The starting design was an antibody Fv, a paired heavy-chain and light-chain variable domain, set against the cell division protein ZapE from Gammaproteobacteria. Every structure and binding outcome here came from computation, not measurement.

Target: MTINHRRLPVRKKADNVIWMDFAVLFDGPRATSDYIELAEQYAVIIVSDLPVLNEESENPARRFLNFVDELYDQKVQLILSTDVALEKVYQGNTLKFEFVRVRSRLNEMQTPAYLAA

Starting design: VH: QVQLVQSGGEVKKPGASVKVSCKASGYTIEYYFTSWVRQAPGQGLEWMGWILGYVNFIKYAQKVQGRVSMTIDTHTSTANMELRSLRSDDTAVYYCAKNDYNFDDAGDELGMDVWGQGTTVTVSS VL: DVVMTQSPLSLPVTLGQPASISCRSSQSLDDPDYVTDLSWFQQRPGQSPRRLIYKISNRDSGVPDRFSGSGSGTDFTLKISRVEAEDVGVYYCMQDGGDTDTFGGGTKVEIK

Predicted complex (target, then binder):
Amino acid sequence: MTINHRRLPVRKKADNVIWMDFAVLFDGPRATSDYIELAEQYAVIIVSDLPVLNEESENPARRFLNFVDELYDQKVQLILSTDVALEKVYQGNTLKFEFVRVRSRLNEMQTPAYLAA
Amino acid sequence: QVQLVQSGGEVKKPGASVKVSCKASGYTIEYYFTSWVRQAPGQGLEWMGWILGYVNFIKYAQKVQGRVSMTIDTHTSTANMELRSLRSDDTAVYYCAKNDYNFDDAGDELGMDVWGQGTTVTVSS
Amino acid sequence: DVVMTQSPLSLPVTLGQPASISCRSSQSLDDPDYVTDLSWFQQRPGQSPRRLIYKISNRDSGVPDRFSGSGSGTDFTLKISRVEAEDVGVYYCMQDGGDTDTFGGGTKVEIK
Repeated sequence: MTINHRRLPVRKKADNVIWMDFAVLFDGPRATSDYIELAEQYAVIIVSDLPVLNEESENPARRFLNFVDELYDQKVQLILSTDVALEKVYQGNTLKFEFVRVRSRLNEMQTPAYLAA
Repeated sequence: QVQLVQSGGEVKKPGASVKVSCKASGYTIEYYFTSWVRQAPGQGLEWMGWILGYVNFIKYAQKVQGRVSMTIDTHTSTANMELRSLRSDDTAVYYCAKNDYNFDDAGDELGMDVWGQGTTVTVSS
Repeated sequence: DVVMTQSPLSLPVTLGQPASISCRSSQSLDDPDYVTDLSWFQQRPGQSPRRLIYKISNRDSGVPDRFSGSGSGTDFTLKISRVEAEDVGVYYCMQDGGDTDTFGGGTKVEIK
């Protein structure tokens, strides 16, 4: 699909659900406005292949933080696929404080109160 | 062992509905896409739709849109496909198939790797 | 929807000889809005289909190495390097794109 004049490869989409790989969302240059538009269009977003993030992946990590914040603000359900426990996804130092907040939001996003909204 | 076992064949009249069941064993049905494919006598394979039960993520083929419903029953580990307002050209063998994607532990493999034995539906007056 | 066109419709082959089946898509599978997969299926007489190849060229588990897939863009090929009697059946390509899946019309392989 195309969002804000940039292509976004999609694995599957139907109605208000979309599934994409981490890399297509976060490895390349993407603006926060792209994440806002996704959060406005979809009630459920599936992101697969979330890697371990560290100091060498600071830009993807920052984009992921912005993405989670936007989905949280708009009550979008986020489903993640990763090989490691959520608390171990970020292993850098620069963003460790921000990732504490993001882990807290991701955990809240799994609660019945959030999913019912 | 991963297996899909389908309900028995049916004979229906035009205008009726049919429900084909597909019981999964050896895996957790709602974590994988289930596809439905039919094959009219002497014809090729025709995709009807897919469903992921975990988040109720469904797509139907345009040709059957509005007449088909697909559901997953997690208690019985069963996929169901209902086709309404049957016509004679709905006569076919109906297959369910498991896709090999598990997005709880996403792999690189996609496609219909395990198929049911098929269910013959005959629509005649 | 993406239309998948197979050729030939019927392919009589002598035992031990190679066979080649063509599949052409109405749209490029390299430059879509979706991550697209191209698969090949075999349906032996009286049996359910079985997957042979996924992601254009990867053989499924238990598929003999005489089967190979290749292609890009709009043109894809399934090859059988040395046809055996058990290879009789109908072969289908399928594109698995984000929204919909579509099969080719099939190619019947038979021993002459």

Numbering runs sequentially along each chain. Heavy-chain F33, W50, F57 and Y101 gathered around target K12 and W19, while heavy-chain Y54, V55 and F103 leaned on target I79. The light chain met the target's N-terminal stretch, with light-chain D96 forming a salt bridge to K12. This design was our first current lead.

## Mutant 1

We began with heavy-chain F to S at position 33, plus light-chain D to L at 33 and G to E at 97. They produced far weaker predicted binding, with no reliable pose. Serine probably could not replace the ring against target K12 and W19, and leucine could not keep the salt bridge to target R7.

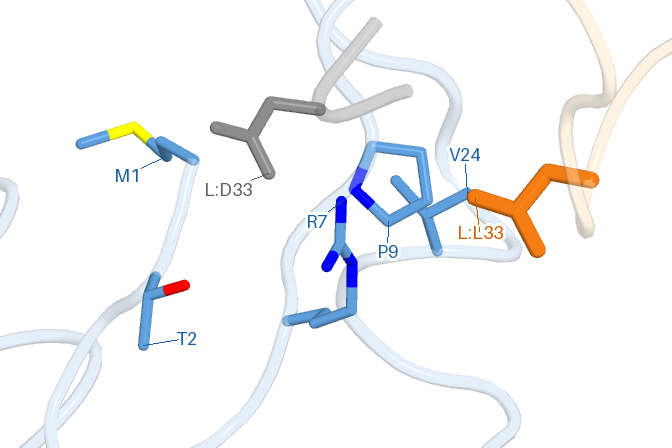
Light-chain D to L at 33, overlaid on the earlier pose near target M1, R7 and P9, with the old side chain gray, the new orange and target residues blue. Throughout, dashed lines are the polar contacts of just the one model drawn; the text counts only contacts that most of the models share.

## Mutant 2

Binding-wise, the mutant with heavy-chain F to L at position 57 and light-chain V to L at 35 was predicted to be severely impaired. No convincing complex emerged. F57 had spanned target K12, K13, A14, V17 and I46, a surface leucine may have been too small to cover.

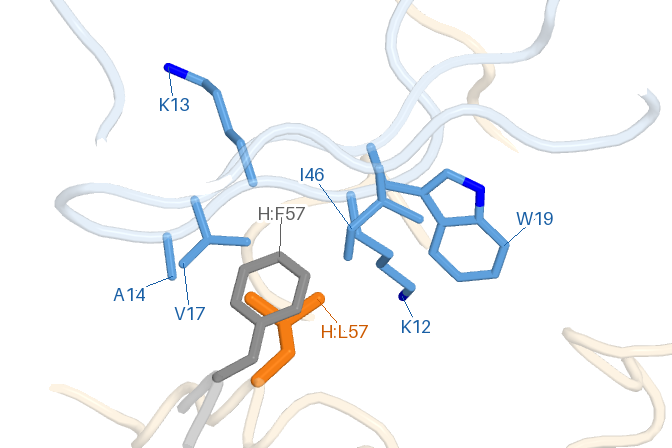
Heavy-chain F to L at 57, with target K12, V17 and I46.

## Mutant 3

With heavy-chain Y to E at position 101 and light-chain G to P at 98, the modelled complex was about as stable as before. The glutamate kept tyrosine's contact with target W19 and paired with R11, while proline added packing on target V10 and a backbone hydrogen bond to K13. The extra contacts brought no clear benefit, and the lead stayed.

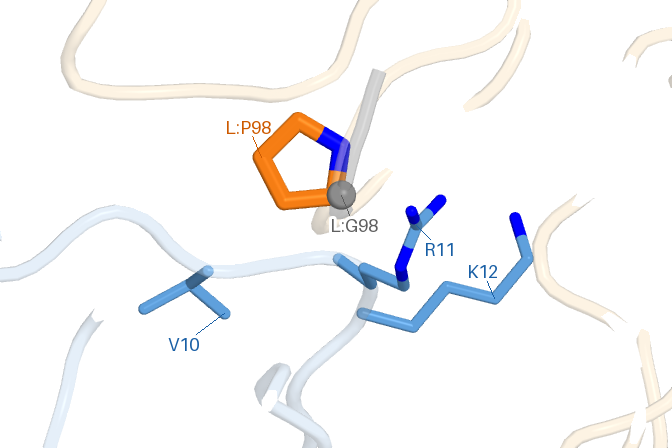
Light-chain G to P at 98, with target V10, R11 and K12.

## Mutant 4

The heavy chain was changed by F to M at position 57, Y to I at 101 and A to P at 106. Impaired predicted binding followed. Isoleucine still touched target W19, but methionine lost target A14 and I46, and proline traded a hydrogen bond to target S81 for packing on T82 and D83.

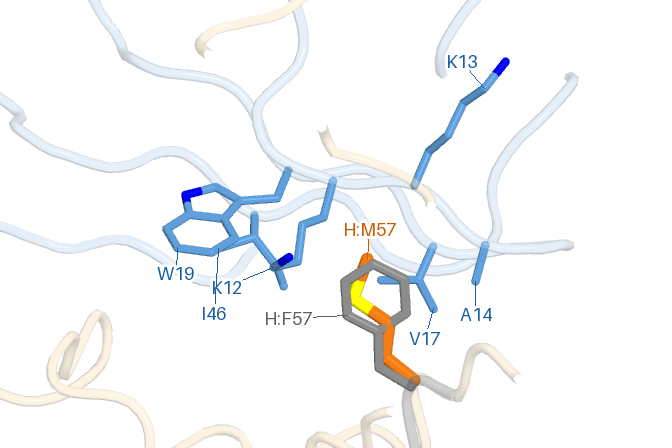
Heavy-chain F to M at 57, with target A14, V17 and I46.

## Mutant 5

Once heavy-chain Y to F at position 54 and F to H at 57 were made, the predicted grip was far looser than the current lead's. The pose became uncertain. Position 54, beside target I79, lost only a hydroxyl, so I suspected the polar histidine on a largely hydrophobic patch.

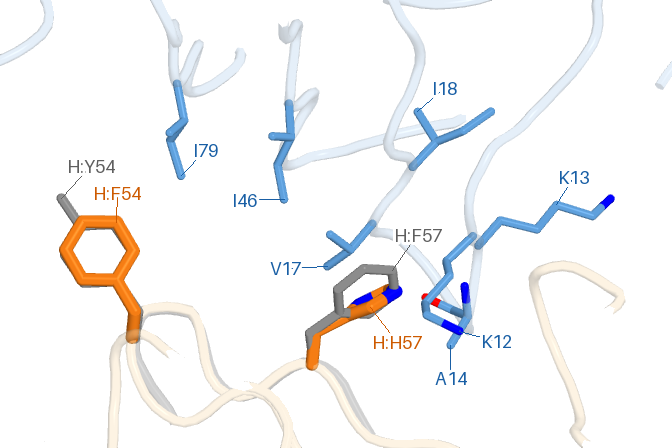
Heavy-chain F to H at 57 and Y to F at 54, overlaid on the earlier pose near target V17, I46 and I79.

## Mutant 6

Next came heavy-chain F to W at position 103 and light-chain G to E at 98. The computed verdict was stabilizing. Tryptophan kept target I79, reached W19 and hydrogen-bonded to the S48 backbone. Where glycine had only grazed the target, glutamate packed on V10 and K13 and made a backbone hydrogen bond with K13. Light-chain D99 also paired with K13, although hydrogen bonds to target V10 disappeared. Either substitution could have helped, and both entered the current lead.

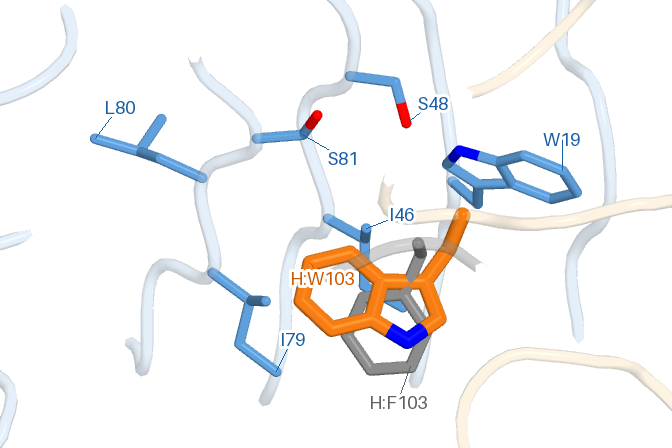
Heavy-chain F to W at 103, with target W19, S48 and I79.

## Mutant 7

What heavy-chain F to Q at position 33 and A to P at 106 produced was much weaker predicted binding. No pose could be trusted. Alanine had rested on target R11, but my suspicion fell on again removing the ring from target K12 and W19.

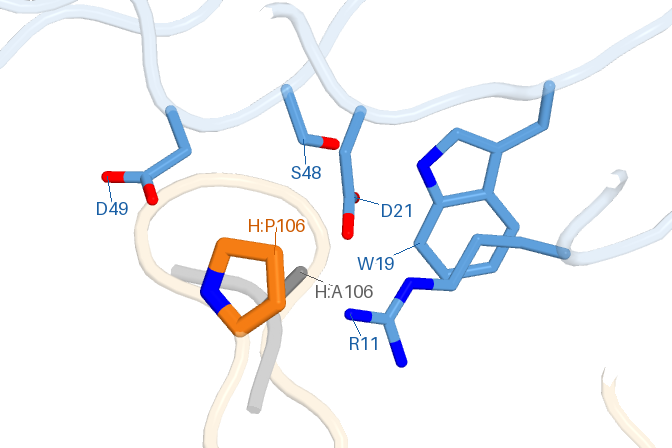
Heavy-chain A to P at 106, with target R11, W19 and S48.

## Mutant 8

The mutant carrying heavy-chain N to K at position 56, F to Y at 57 and D to E at 104 was greatly impaired in predicted binding. It found no dependable pose. Tyrosine's hydroxyl may have suited the hydrophobic patch poorly, though the lysine near target V17 or the change beside target S81 could also have mattered.

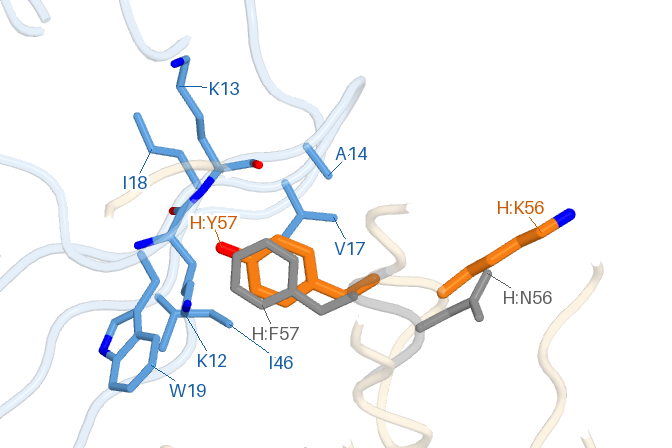
Heavy-chain F to Y at 57 and N to K at 56, with target V17, W19 and I46.

## Mutant 9

Given light-chain V to D at position 35 and D to P at 101, the complex was predicted to be less stable. Valine had packed on target P9 and V10, and D101 had formed a salt bridge with K12. Neither replacement held a lasting contact, and some heavy-chain packing vanished too.

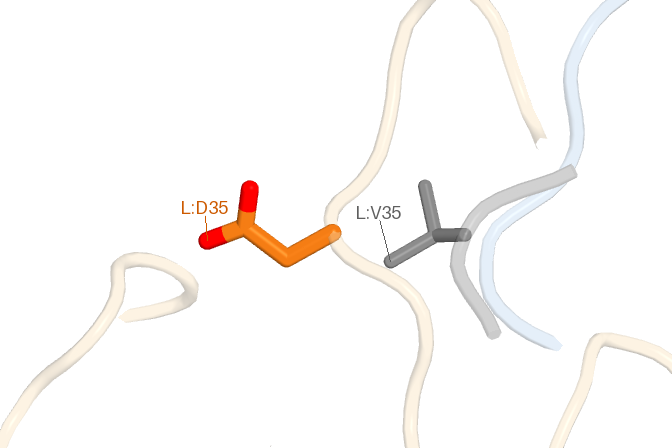
Light-chain V to D at 35, with the old binder overlaid on the new pose and no target residue close enough to draw.

## Mutant 10

The binder took heavy-chain L to E at position 52 and light-chain P to R at 32. Predicted binding fell sharply, leaving no credible pose. Both original residues had only brushed the target, so lost contacts explained little. A charge beside hydrophobic target I46, or an arginine near target R7, may have been unwelcome.

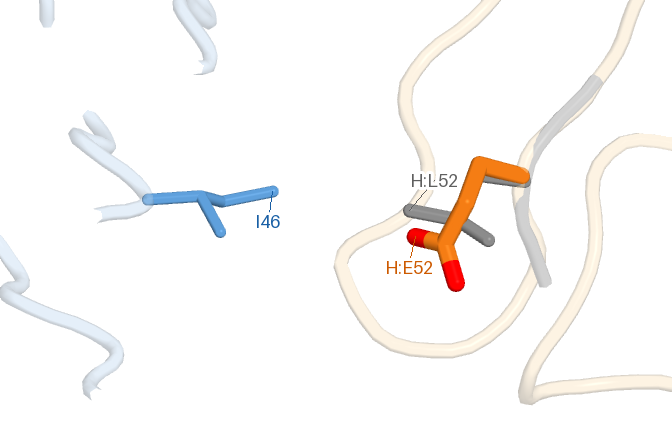
Heavy-chain L to E at 52, overlaid on the earlier pose near target I46.

## Mutant 11

After heavy-chain Y to L at position 54 and A to S at 106, the modelled grip roughly matched the current lead's. Leucine let go of target I79, while serine exchanged packing on target R11 for a hydrogen bond to D49. Losses and gains perhaps balanced, and neither substitution was kept.

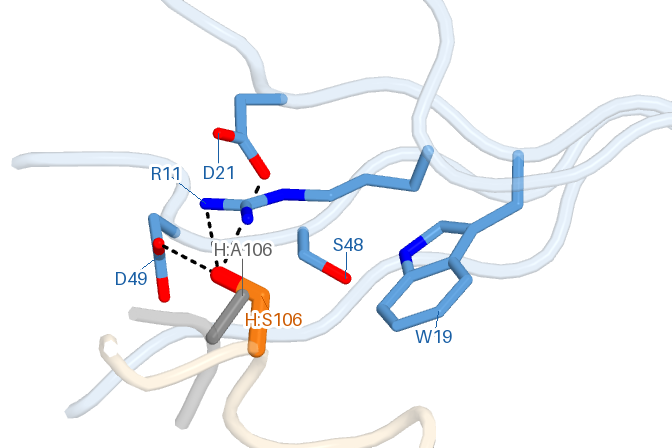
Heavy-chain A to S at 106, with target R11 and D49.

## Mutant 12

This mutant combined heavy-chain W to F at position 103 and D to V at 104 with light-chain E to P at 98. The prediction came back destabilizing. Phenylalanine still packed on target W19 and I79, but the hydrogen bond to S48 was gone, and one to S81 shifted from position 104 to 103. Proline kept the backbone bond with target K13 but lost the packing there.

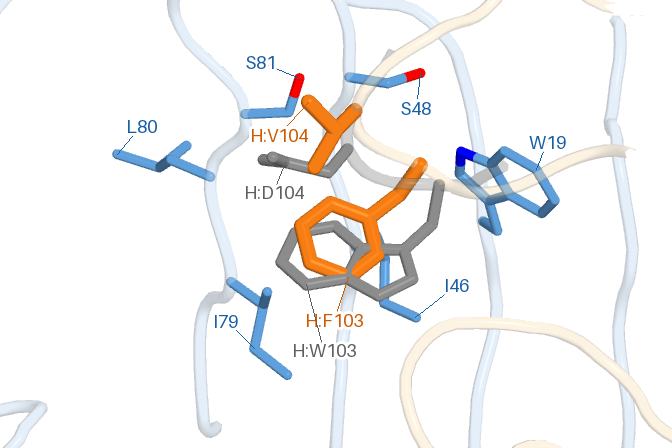
Heavy-chain W to F at 103 and D to V at 104, with target W19, S48 and S81.

## Mutant 13

Heavy-chain Y to W at position 54 and F to W at 57, with light-chain D to Y at 101, gave far weaker predicted binding. Both tryptophans packed on the target, but heavy-chain W103 lost target S48 and I79, suggesting crowding. The tyrosine also gave up the salt bridge to target K12.

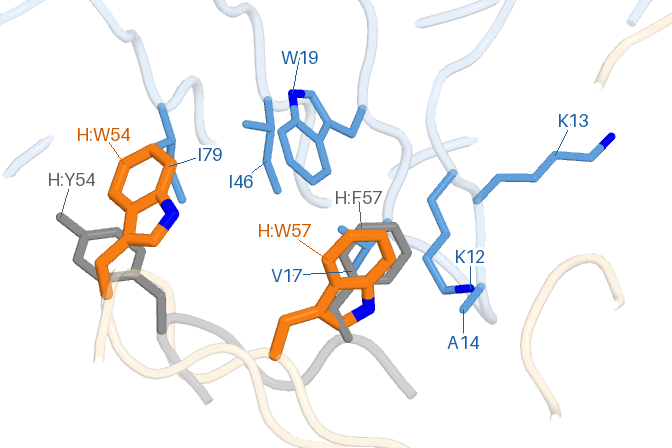
Heavy-chain F to W at 57 and Y to W at 54, with target W19, I46 and I79.

## Mutant 14

With heavy-chain D to R at position 104 and A to P at 106, plus light-chain D to E at 99, predicted binding was improved. Arginine kept the backbone hydrogen bond to target S81. Proline extended alanine's packing from target R11 to W19 and S48, and glutamate added packing to the salt bridge with target K13. All were carried forward, so this proline, present in earlier poorer mutants, was at least tolerated here.

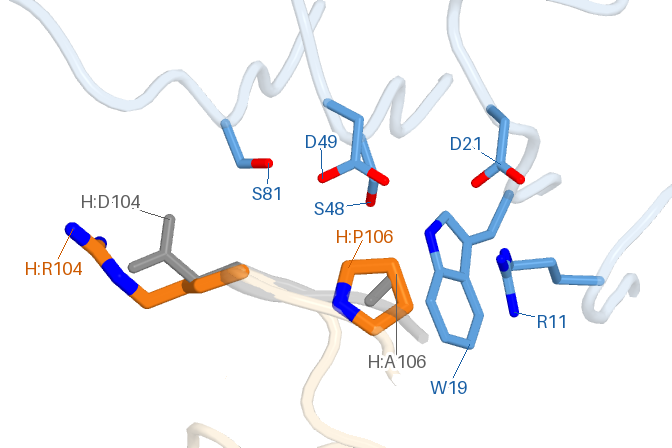
Heavy-chain A to P at 106 and D to R at 104, with target R11, W19, S48 and S81.

## Mutant 15

When the binder acquired heavy-chain F to I at position 33 and W to A at 50, plus light-chain E to W at 99, the modelled complex was far less stable. It had no well-defined pose. The substitutions removed both of those rings from target K12 and an acid from target K13, any of which could have been costly.

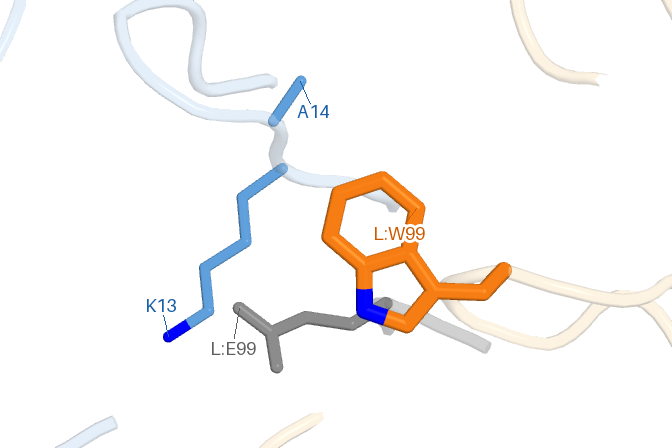
Light-chain E to W at 99, with target K13 and A14.

## Mutant 16

The heavy chain was changed by E to T at position 30 and Y to M at 101. What followed was enhanced predicted binding, and this became the current lead. Position 30 had no persistent target contact before or after. Methionine kept target W19 but dropped tyrosine's hydrogen bond and packing with R11, so the contacts did not explain the gain.

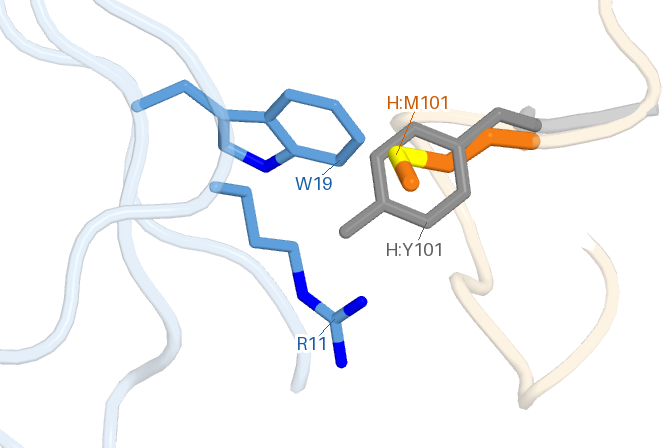
Heavy-chain Y to M at 101, with target R11 and W19.

## Mutant 17

Once heavy-chain W to R at position 103 and light-chain D to Y at 101 were made, the predicted grip was much looser. The pose shifted, and arginine abandoned target W19, I46 and I79, presumably because its charge suited them poorly. Tyrosine touched target K12 but could not replace the salt bridge.

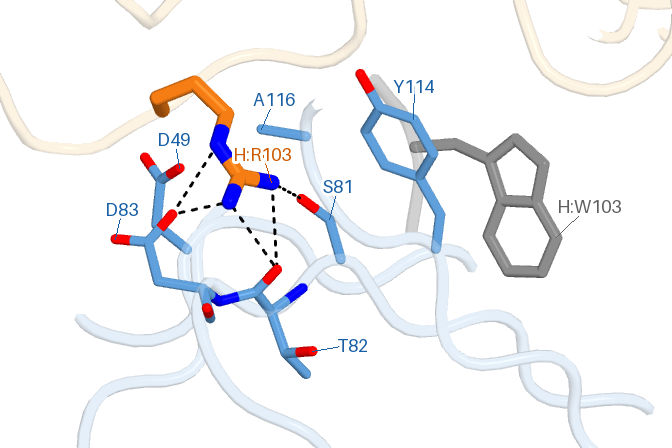
Heavy-chain W to R at 103, with the old binder overlaid on the new pose near target D49, Y114 and A116.

## What the target asked for

The best design was mutant 16, which also carried the substitutions of mutants 6 and 14. Its predicted binding was far better than the starting design's, with a confidently modelled interface.

Final design: VH: QVQLVQSGGEVKKPGASVKVSCKASGYTITYYFTSWVRQAPGQGLEWMGWILGYVNFIKYAQKVQGRVSMTIDTHTSTANMELRSLRSDDTAVYYCAKNDMNWRDPGDELGMDVWGQGTTVTVSS VL: DVVMTQSPLSLPVTLGQPASISCRSSQSLDDPDYVTDLSWFQQRPGQSPRRLIYKISNRDSGVPDRFSGSGSGTDFTLKISRVEAEDVGVYYCMQDGEETDTFGGGTKVEIK

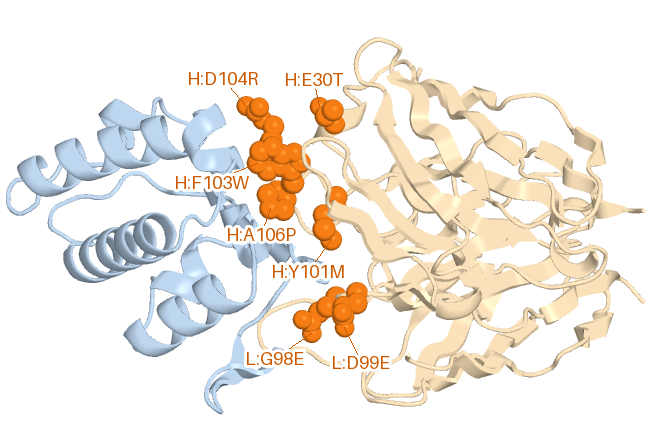
The final complex, with the target pale blue, the binder pale orange and side chains that differ from the start as orange spheres.

Because substitutions always came in groups, these lessons were inferences. The predictions favored hydrophobic cover over target V17, W19, I46 and I79, with phenylalanine at heavy-chain 33 and 57, tryptophan at 103, and methionine at 101 and proline at 106 alongside. They also favored acids facing the target's lysines: light-chain D96 and D101 at K12, and E98 and E99 beside K13, supported by backbone hydrogen bonds.

The predictions argued against putting charge into the hydrophobic patch or enlarging heavy-chain 54 and 57 together. Above all, every mutant that replaced heavy-chain F33, heavy-chain F57 or light-chain D101 was predicted to bind less well.